# Substitutions in an antibody Fv modelled against a bacterial Fe2OG dioxygenase domain-containing protein

The target was a bacterial Fe2OG dioxygenase domain-containing protein, possibly represented here by a single domain. Its site consisted mostly of loops, bordered by helix and strand residues. All structures and binding outcomes were predicted by computation; none was measured.

Target sequence: MYYLMGISLEEKIKKNFNLENSFDQVIINEYEPGQGISNHIDCVSCFEDIIISVSLLSSCVMQFSKDREQQEILLQPRSLLLLSGEARYHWKHGIKAVKNDKWSDTIIPRKRRISITFRKIKE

Starting Fv: VH: EVQLQQSGPELVKPGASVKMSCKASGYTFTSHDMHWVKQKPGQGLEWIGFIVPKDGITKYNEKFKGKATLTSDKSSSTAYMELSSLTSKDSAVYYCARLVPISSGNSYWGQGTTLTVSS VL: DVLMTQTPLSLPVSLGDQASISCRSSQSLFNGDGFYSLEWYLQKPGQSPKLLIYKASNRASGVPDRFSGSGSGTDFTLKISRVEAEDLGVYYCFQDYDFPFTFGGGTKLEIK

The predicted pose of the binder on its target:
């Protein structure tokens, strides 16, 4: 049941954004508890305008920052994050190197997480 | 062959505006961001910002917000930079550039547009 | 802002000498794709900058092998094993790791 909803949502997102067959790089990252990645913007001159990250196995909180503003998103297993426009070019994104996330006054322990990132390399 | 051809030199009065161009050829214009760089006479290089021609997204160095406006025209493969409220501090050579992608060892720069602001 | 500090400001050499130029960044330039967002440019008199090195150590297309880049973290070096007359000009390091993108102050390579 849960997987059928996830598959339908992904197909709906792909349809709305016309993302099929637009990517030529796939990166698979594995994160153990305590691992993260510093806030950054993916290379502007290296990759095209749309970046997709699929989360698997467990959740983590992703940080987004722009100047004085900061936002957080909980990346749940089997979720898809699409970065475009302002999110692609103006907001840094990262994952704190911690063993526990704080989300809505709840402590969520980090577990082994896999991300699959799709990008199109500029030629 | 990738080429970036910039518009010719400009001589303008303080307080005016100027719009310079950078015509791209030899590649798909909408597949790369276009950057602009300032160089005052006898001085170093200063990044102004970029435009993504595909969707018009821009990013500016804070020092140039309100001074520079970046636009592009997909149909003519041309990027533009407008500089407003000109003062003598704006006198410089301005370059457009396509920066190094991860998969190639090439970057491409225009020949530069010399701007002189003189009263 | 990422501050890029180049030394020396001026580097007088004789033809055939080895030359070494230092660039130091105020923060690590190691990005999430496993490389350093650090480039070297040469600007000859009256010309646009030309790319020499990208990813701190990769030679750009058509650049002679007497040019080499090295370094990590915050400390980077450009070396020219045997300086030739066409190598004279101003060398700039550049970071495209974090906004605003910034250049070093330049190093003028000139004949003694």
């Amino acid at each position: 049941m849960y997987y059928l909803m996830g598959i339908s949502l992904e197909e709906k997102i792909k349809k709305n954004f016309n993302l099929e067959n637009s990517f030529d790089q796939v990166i698979i990252n594995e994160y153990e508890p305590g691992q993260g990645i510093s806030n950054h913007i993916d290379c502007v001159s290296c990759f095209e305008d749309i970046i997709i990250s699929v989360s698997l196995l467990s959740s983590c909180v992703m940080q987004f920052s722009k100047d004085r503003e900061q936002q957080e998103i909980l990346l749940q297993p089997r979720s898809l994050l699409l970065l475009s426009g302002e999110a692609r070019y103006h907001w840094k994104h990262g994952i704190k190197a911690v063993k526990n996330d704080k989300w809505s006054d709840t402590i969520i322990p980090r577990k082994r997480r896999i991300s699959i990132t799709f990008r199109k390399i500029k030629e | 062959e990738v080429q970036l051809q910039q518009s010719g030199p400009e001589l303008v009065k303080p307080g005016a505006s100027v719009k310079m161009s950078c015509k791209a050829s030899g590649y798909t214009f909408t597949s790369h961001d276009m950057h602009w760089v300032k160089q005052k006479p006898g001085q170093g290089l200063e990044w102004i910002g970029f435009i993504v021609p595909k969707d018009g997204i821009t990013k500016y160095n804070e020092k140039f917000k309100g001074k520079a406006t970046l636009t592009s025209d997909k149909s003519s493969s041309t990027a533009y930079m407008e500089l407003s409220s000109l003062t003598s501090k704006d006198s410089a050579v301005y370059y457009c550039a396509r920066l190094v992608p991860i998969s190639s060892g090439n970057s491409y720069w225009g020949q530069g547009t010399t701007l002189t602001v003189s009263s | 802002d990422v501050l890029m500090t180049q030394t020396p400001l001026s580097l007088p050499v004789s033809l055939g000498d080895q030359a070494s130029i230092s660039c130091r960044s105020s923060q690590s330039l190691f990005n999430g794709d496993g490389f350093y967002s650090l480039e070297w440019y040469l600007q000859k008199p009256g010309q646009s900058p030309k790319l020499l090195i990208y990813k701190a150590s990769n030679r750009a297309s058509g650049v002679p092998d007497r040019f080499s880049g090295s370094g990590s973290g915050t400390d980077f070096t450009l070396k020219i094993s045997r300086v030739e007359a066409e190598d004279l000009g101003v060398y700039y390091c550049f970071q495209d790791y974090d906004f605003p993108f910034t250049f070093g102050g330049g190093t003028k390579l000139e004949i003694k």

Numbering is sequential along each chain. Binder residues are marked heavy or light, and unmarked residues belong to the target. Initially, the heavy chain met the loop around Val44, helical Tyr89 and His90, and Lys122, while the light chain reached Ile41, Phe47, Lys92 and Arg119. Each variant was compared with its parent, the best design up to that point.

## Heavy Val52Leu/Val100Tyr

With heavy Val52Leu/Val100Tyr, predicted binding fell sharply. In the parent, heavy Val52 (CDR-H2) rested against Tyr89, and heavy Val100 (CDR-H3) made a backbone hydrogen bond to Ser45. The variant could not be placed reliably. Either larger side chain may have disturbed the fit.

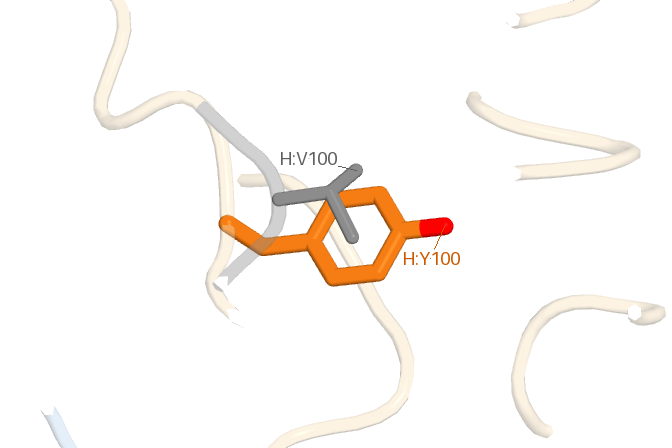
Heavy Val100Tyr is laid onto the parent's pose with no target residue near enough to draw; close-ups show old side chains gray, new ones orange and target residues blue. Dashes in these pictures mark polar contacts in a single prediction; only those that persist from model to model count as bonds in the text.

## Light Gly32Asp

Light Gly32Asp was probably neutral for predicted binding. The CDR-L1 glycine had only grazed Ile37, whereas aspartate lay against it and hydrogen-bonded to His40. Meanwhile, the hydrogen bond to Ser45 passed from heavy Val100 to heavy Asp33. The cost of burying a charge may have offset the added contact.

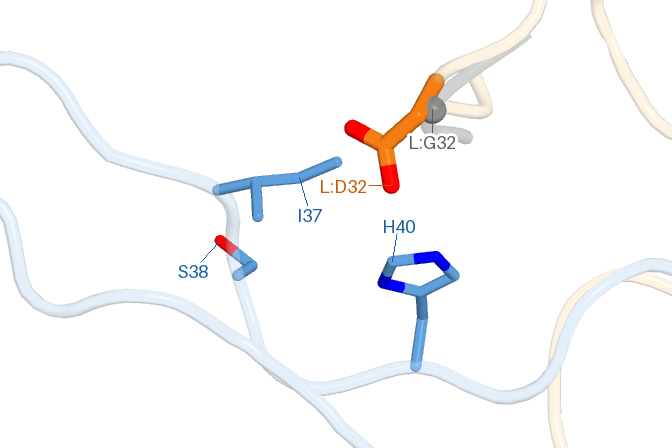
Light Gly32Asp is shown with target Ile37, Ser38 and His40.

## Heavy Ile57Thr/Arg98Pro

When heavy Ile57Thr/Arg98Pro was introduced, modelled binding weakened greatly. Heavy Ile57 (CDR-H2) had covered Gly85 and Tyr89, and heavy Arg98 had brushed Glu123. No dependable pose emerged. Threonine offers less nonpolar surface and proline could distort the base of CDR-H3, but their effects were not separated.

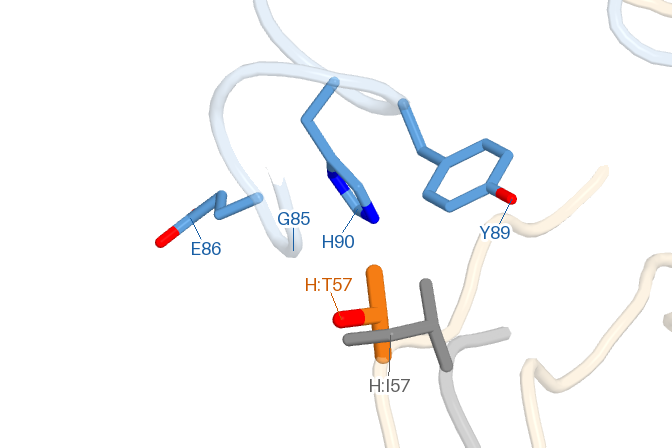
Heavy Ile57Thr is shown with target Gly85, Glu86, Tyr89 and His90.

## Heavy Pro101Thr/Ile102Gly

The variant bearing heavy Pro101Thr/Ile102Gly outperformed the parent in the prediction and replaced it. Threonine kept the proline's contact with Lys122 and added a hydrogen bond to that residue's backbone. Glycine gave up the isoleucine's packing against Cys46 and Phe47, and heavy His32 lost contact with Lys122. A more flexible CDR-H3 may have reached the target backbone more easily, although neither substitution was tested alone.

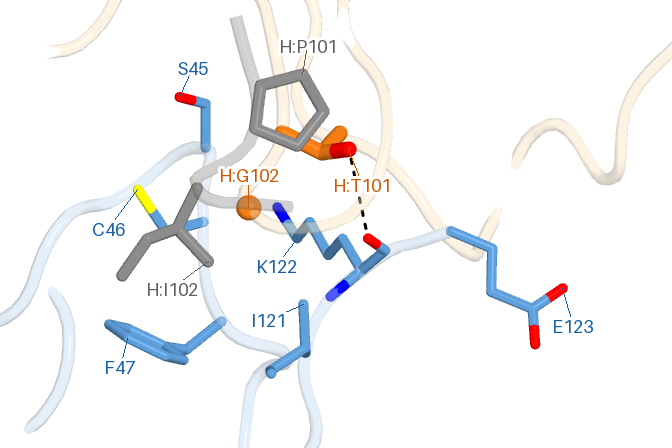
Heavy Pro101Thr/Ile102Gly is shown with target Ser45, Cys46, Phe47, Ile121, Lys122 and Glu123.

## Heavy Ser104Lys

Heavy Ser104Lys lowered predicted binding steeply. The CDR-H3 serine had made only glancing contact with Glu123, and the variant had no trustworthy pose. Lysine might have complemented that glutamate, and the contacts did not explain the loss.

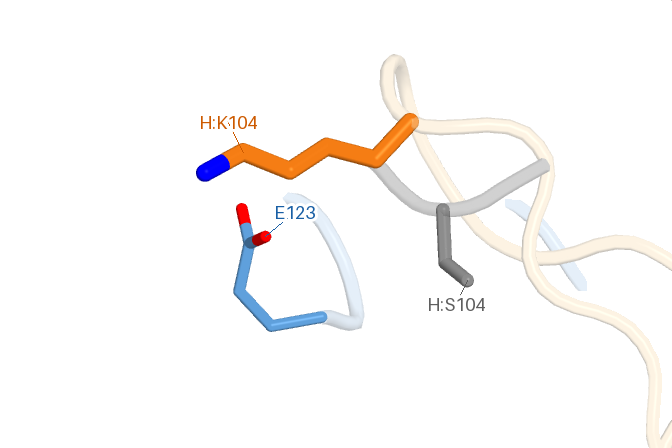
Heavy Ser104Lys is shown with target Glu123.

## Heavy Gly102Phe/light Phe99Leu

Heavy Gly102Phe/light Phe99Leu was predicted to be a much poorer binder. Heavy Gly102 had skimmed Ser45, Cys46, Ile121 and Lys122, while light Phe99 (CDR-L3) had leaned on Ile41. The complex could not be modelled with confidence. Crowding in CDR-H3, reduced packing against Ile41, or both could have been responsible.

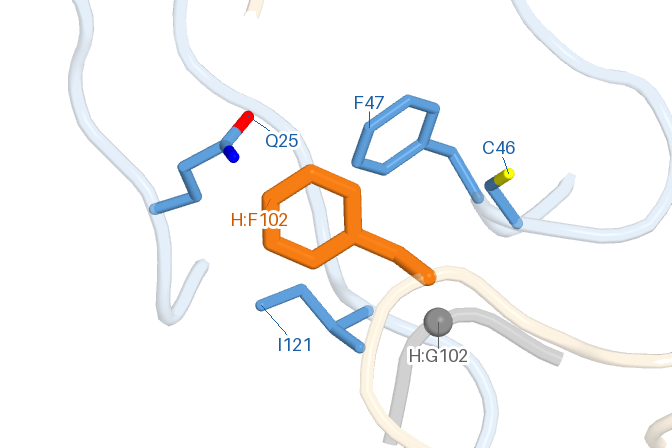
Heavy Gly102Phe is shown with target Gln25, Cys46, Phe47 and Ile121.

## Heavy Ser104Arg/light Phe99Leu

Introducing heavy Ser104Arg/light Phe99Leu severely weakened computed binding, and no reliable pose was found. The variant put a long cation near Glu123 and again removed the aromatic ring beside Ile41. Both leucine variants thus fared badly, but each carried another plausible cause.

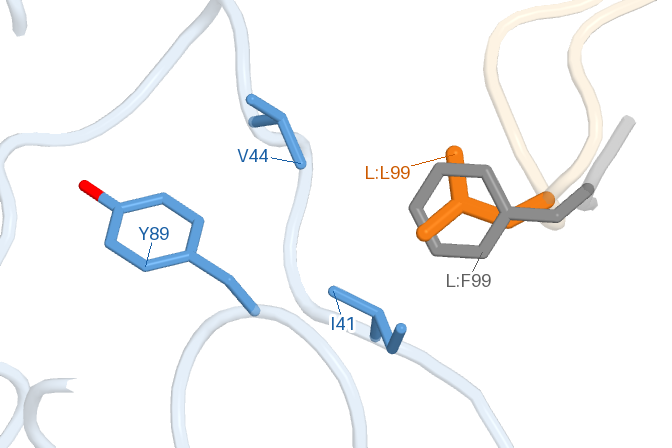
Light Phe99Leu is shown with target Ile41, Val44 and Tyr89.

## Light Asp33Glu

The light Asp33Glu variant underperformed the parent in the model. Glutamate preserved this CDR-L1 position's contact with Phe47 and salt bridge to Arg119, and it no longer sat close to the like-charged Asp42. Heavy Gly102 and light Asp96 gained hydrogen bonds to Ser45, but heavy Asp33 lost contact with Val44. The longer side chain may have shifted the interface, though these mixed changes gave no clear cause.

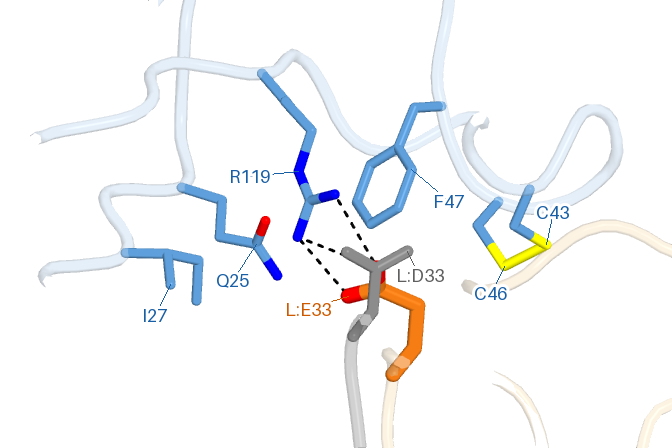
Light Asp33Glu is shown with target residues including Cys46, Phe47 and Arg119.

## Heavy Ser103Pro

With heavy Ser103Pro, predicted binding dropped far below the parent's. The serine had hydrogen-bonded to the backbone of Lys122 and Glu123; proline instead pressed against Ile121. Heavy Thr101 also lost its bond to Lys122. Proline has neither a hydroxyl nor an amide hydrogen and restricts the loop, which probably dismantled this polar pairing.

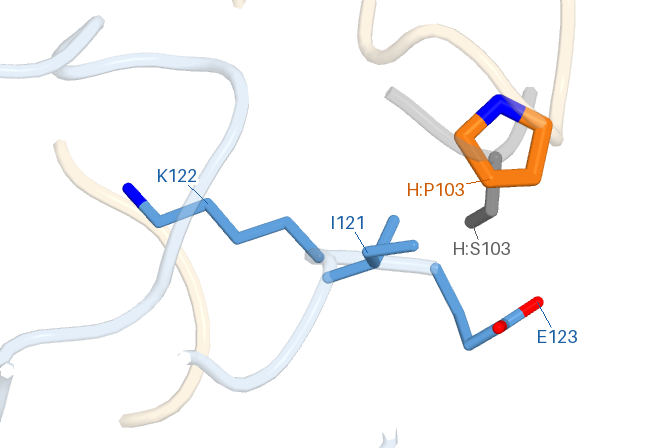
Heavy Ser103Pro is shown with target Ile121, Lys122 and Glu123.

## Light Gly32Val

Light Gly32Val was a better binder by prediction and became the parent. Where glycine had scarcely reached Ile37, valine nestled against both Ile37 and His40. Aspartate had reached the same residues without benefit, suggesting that this patch favored nonpolar packing over a charged partner.

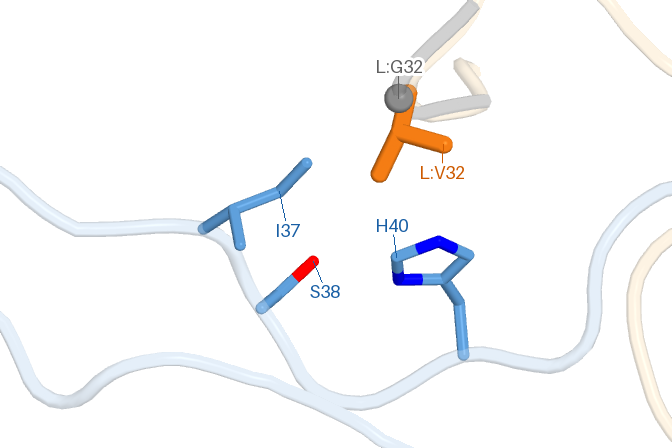
Light Gly32Val is shown with target Ile37, Ser38 and His40.

## Heavy Met34Ile

When heavy Met34Ile was introduced, modelled binding was essentially unchanged, and the parent was kept. Neither residue at this CDR-H1 position contacted the target consistently. Light Phe99 lost a contact with Val44, at no apparent cost.

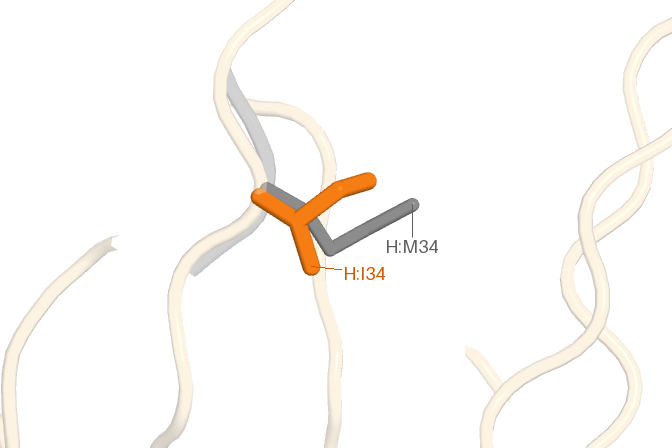
Heavy Met34Ile is shown with no target residue close enough to draw.

## Heavy Ser31Lys

The heavy Ser31Lys variant was predicted to perform like the parent and was not retained. The CDR-H1 serine had lightly touched Glu48 and Lys122; lysine also grazed Asn21 but formed no salt bridge. Light Phe99 again lost Val44. The position was probably too peripheral for its charge to matter.

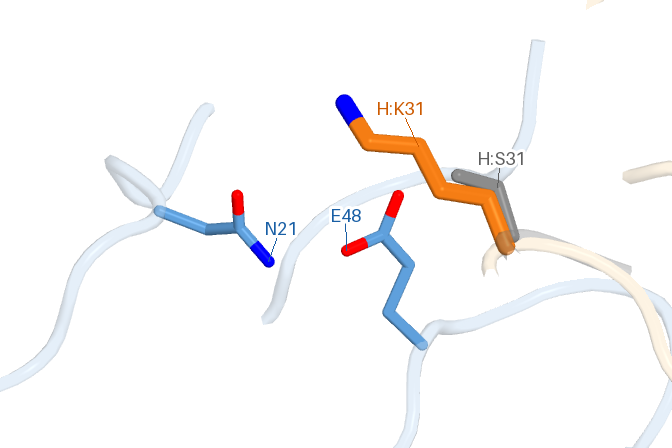
Heavy Ser31Lys is shown with target Asn21 and Glu48.

## Heavy Asp33Gln

Heavy Asp33Gln reduced predicted binding. The CDR-H1 aspartate had lain against Val44 and Ser45 and formed a salt bridge with Lys122. Glutamine stayed on Val44 and hydrogen-bonded to its backbone, but could not keep the bridge. The heavy Lys54 bridge to Asp49 and the heavy Thr101 bond to Lys122 also disappeared. Heavy Ser31 gained a backbone bond to Lys122, and light Phe35 met Cys43 and Cys46, but these apparently did not offset the lost charge pairs.

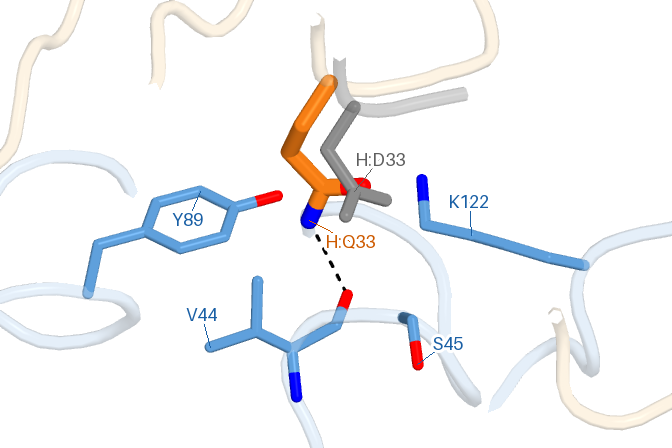
Heavy Asp33Gln is shown with target Val44, Ser45, Tyr89 and Lys122.

## Heavy Gly102Trp/light Asp33Phe

Heavy Gly102Trp/light Asp33Phe was computed to be a far weaker binder. Tryptophan filled the space against Cys46 and Phe47, while phenylalanine contacted His40, Asp42 and Phe47 but forfeited the Arg119 salt bridge. Also lost were the heavy Thr101 bond to Lys122 and the contacts of heavy Asp33 with Ser45 and light Phe99 with Val44. Added aromatic surface seemingly could not replace the polar interactions.

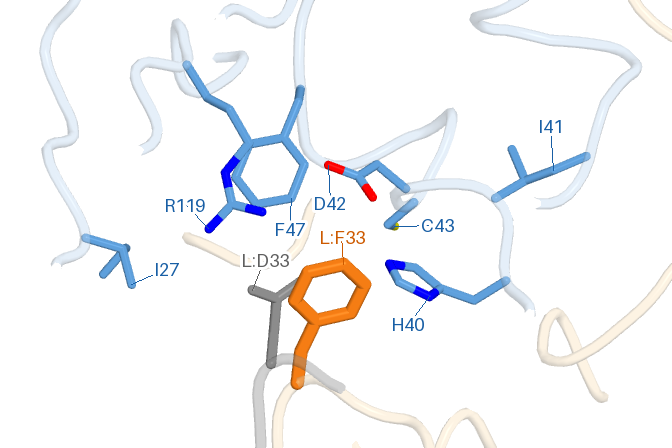
Light Asp33Phe is shown with target residues including His40, Asp42, Phe47 and Arg119.

## Heavy Asp33Tyr/Thr101Lys

When heavy Asp33Tyr/Thr101Lys entered the parent, predicted binding weakened drastically and the pose became uncertain. Both original residues had engaged Lys122, aspartate through its charge and threonine through the target backbone. Removing the acid while adding a cation nearby plausibly made this region unfavorable to the target lysine.

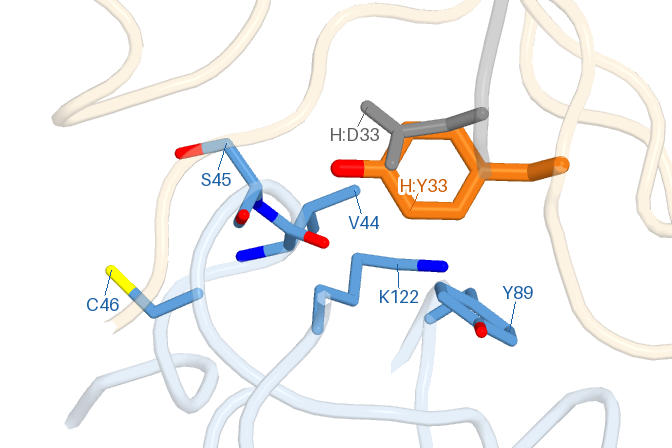
Heavy Asp33Tyr is shown with target Val44, Ser45, Cys46, Tyr89 and Lys122.

## Heavy Ser31Thr/light Asp96Ser

The heavy Ser31Thr/light Asp96Ser variant roughly matched the parent in the model and was not carried forward. Threonine kept the faint contacts with Glu48 and Lys122, while the CDR-L3 serine lost the aspartate's marginal contact with Ser45. Heavy His32 regained Lys122, and light Phe99 lost Val44. Both substituted positions appeared tolerant.

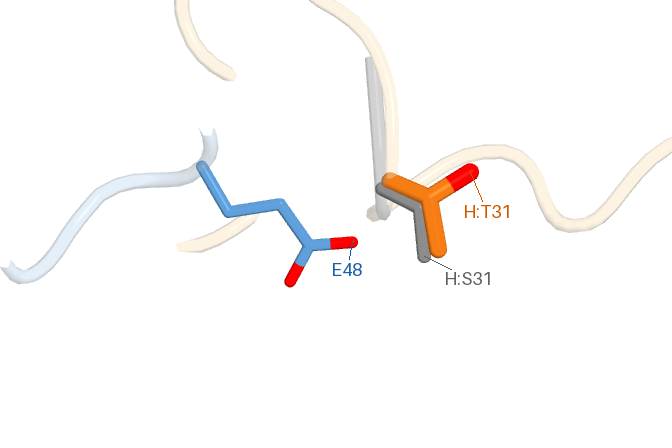
Heavy Ser31Thr is shown with target Glu48.

## Heavy Ser104Lys/light Asp96Asn

With heavy Ser104Lys/light Asp96Asn, predicted binding rose, and both substitutions were kept. Lysine, like serine, only brushed Glu123; asparagine had no stable target contact, and light Phe99 lost Val44. These contacts did not explain the gain. A more positive binder might suit the site's acidic residues, yet heavy Ser104Lys alone had fared very poorly in an earlier parent with light Gly32. Its effect therefore seemed to depend on context.

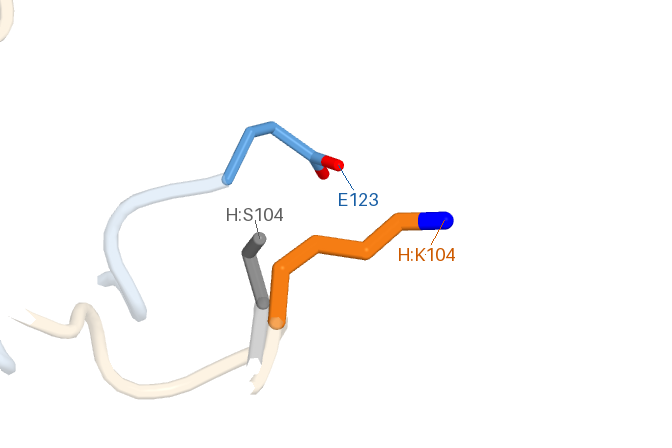
Heavy Ser104Lys is shown with target Glu123.

## The resulting design and the target's preferences

The best design combined heavy Pro101Thr/Ile102Gly/Ser104Lys with light Gly32Val/Asp96Asn. Its interface was modelled confidently, and its predicted binding was far better than that of the starting Fv.

Final Fv: VH: EVQLQQSGPELVKPGASVKMSCKASGYTFTSHDMHWVKQKPGQGLEWIGFIVPKDGITKYNEKFKGKATLTSDKSSSTAYMELSSLTSKDSAVYYCARLVTGSKGNSYWGQGTTLTVSS VL: DVLMTQTPLSLPVSLGDQASISCRSSQSLFNVDGFYSLEWYLQKPGQSPKLLIYKASNRASGVPDRFSGSGSGTDFTLKISRVEAEDLGVYYCFQNYDFPFTFGGGTKLEIK

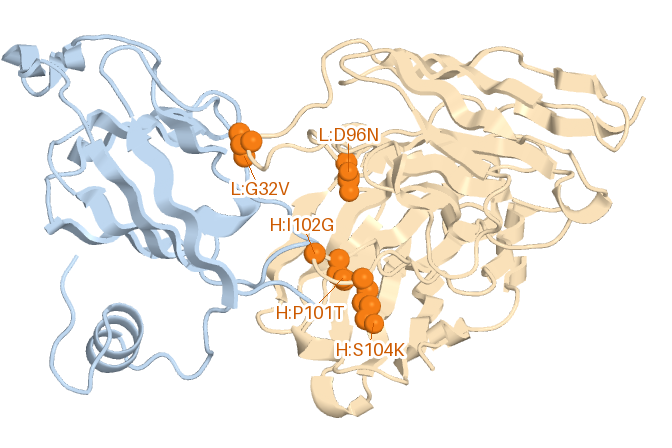
The final complex is shown with the target pale blue, the binder pale orange and side chains that differ from the start as orange spheres.

The predictions favored short acidic side chains at heavy 33 and light 33, paired with Lys122 and Arg119. They also favored small hydroxyl-bearing residues at heavy 101 and 103, bonded to the target backbone around Lys122 and Glu123, with glycine between them. Ile37 and His40 were best served by a compact nonpolar residue at light 32.

The modelled interface also rested on heavy Phe50, Val52 and Ile57 around Tyr89, light Phe99 against Ile41, and backbone bonds from heavy Thr58 to His90 and heavy Val100 to Ser45. Salt bridges joined heavy Lys54 to Asp49 and light Asp98 to Lys92. None of these positions was substituted alone, so their individual importance remained uncertain.

Heavy 31, heavy 34 and light 96 tolerated the changes tried, whereas a cation at heavy 104 was unreliable. The predictions argued against proline at heavy 103, against lengthening or neutralizing either Asp33 and, on the evidence of paired substitutions only, against aromatic bulk at heavy 102.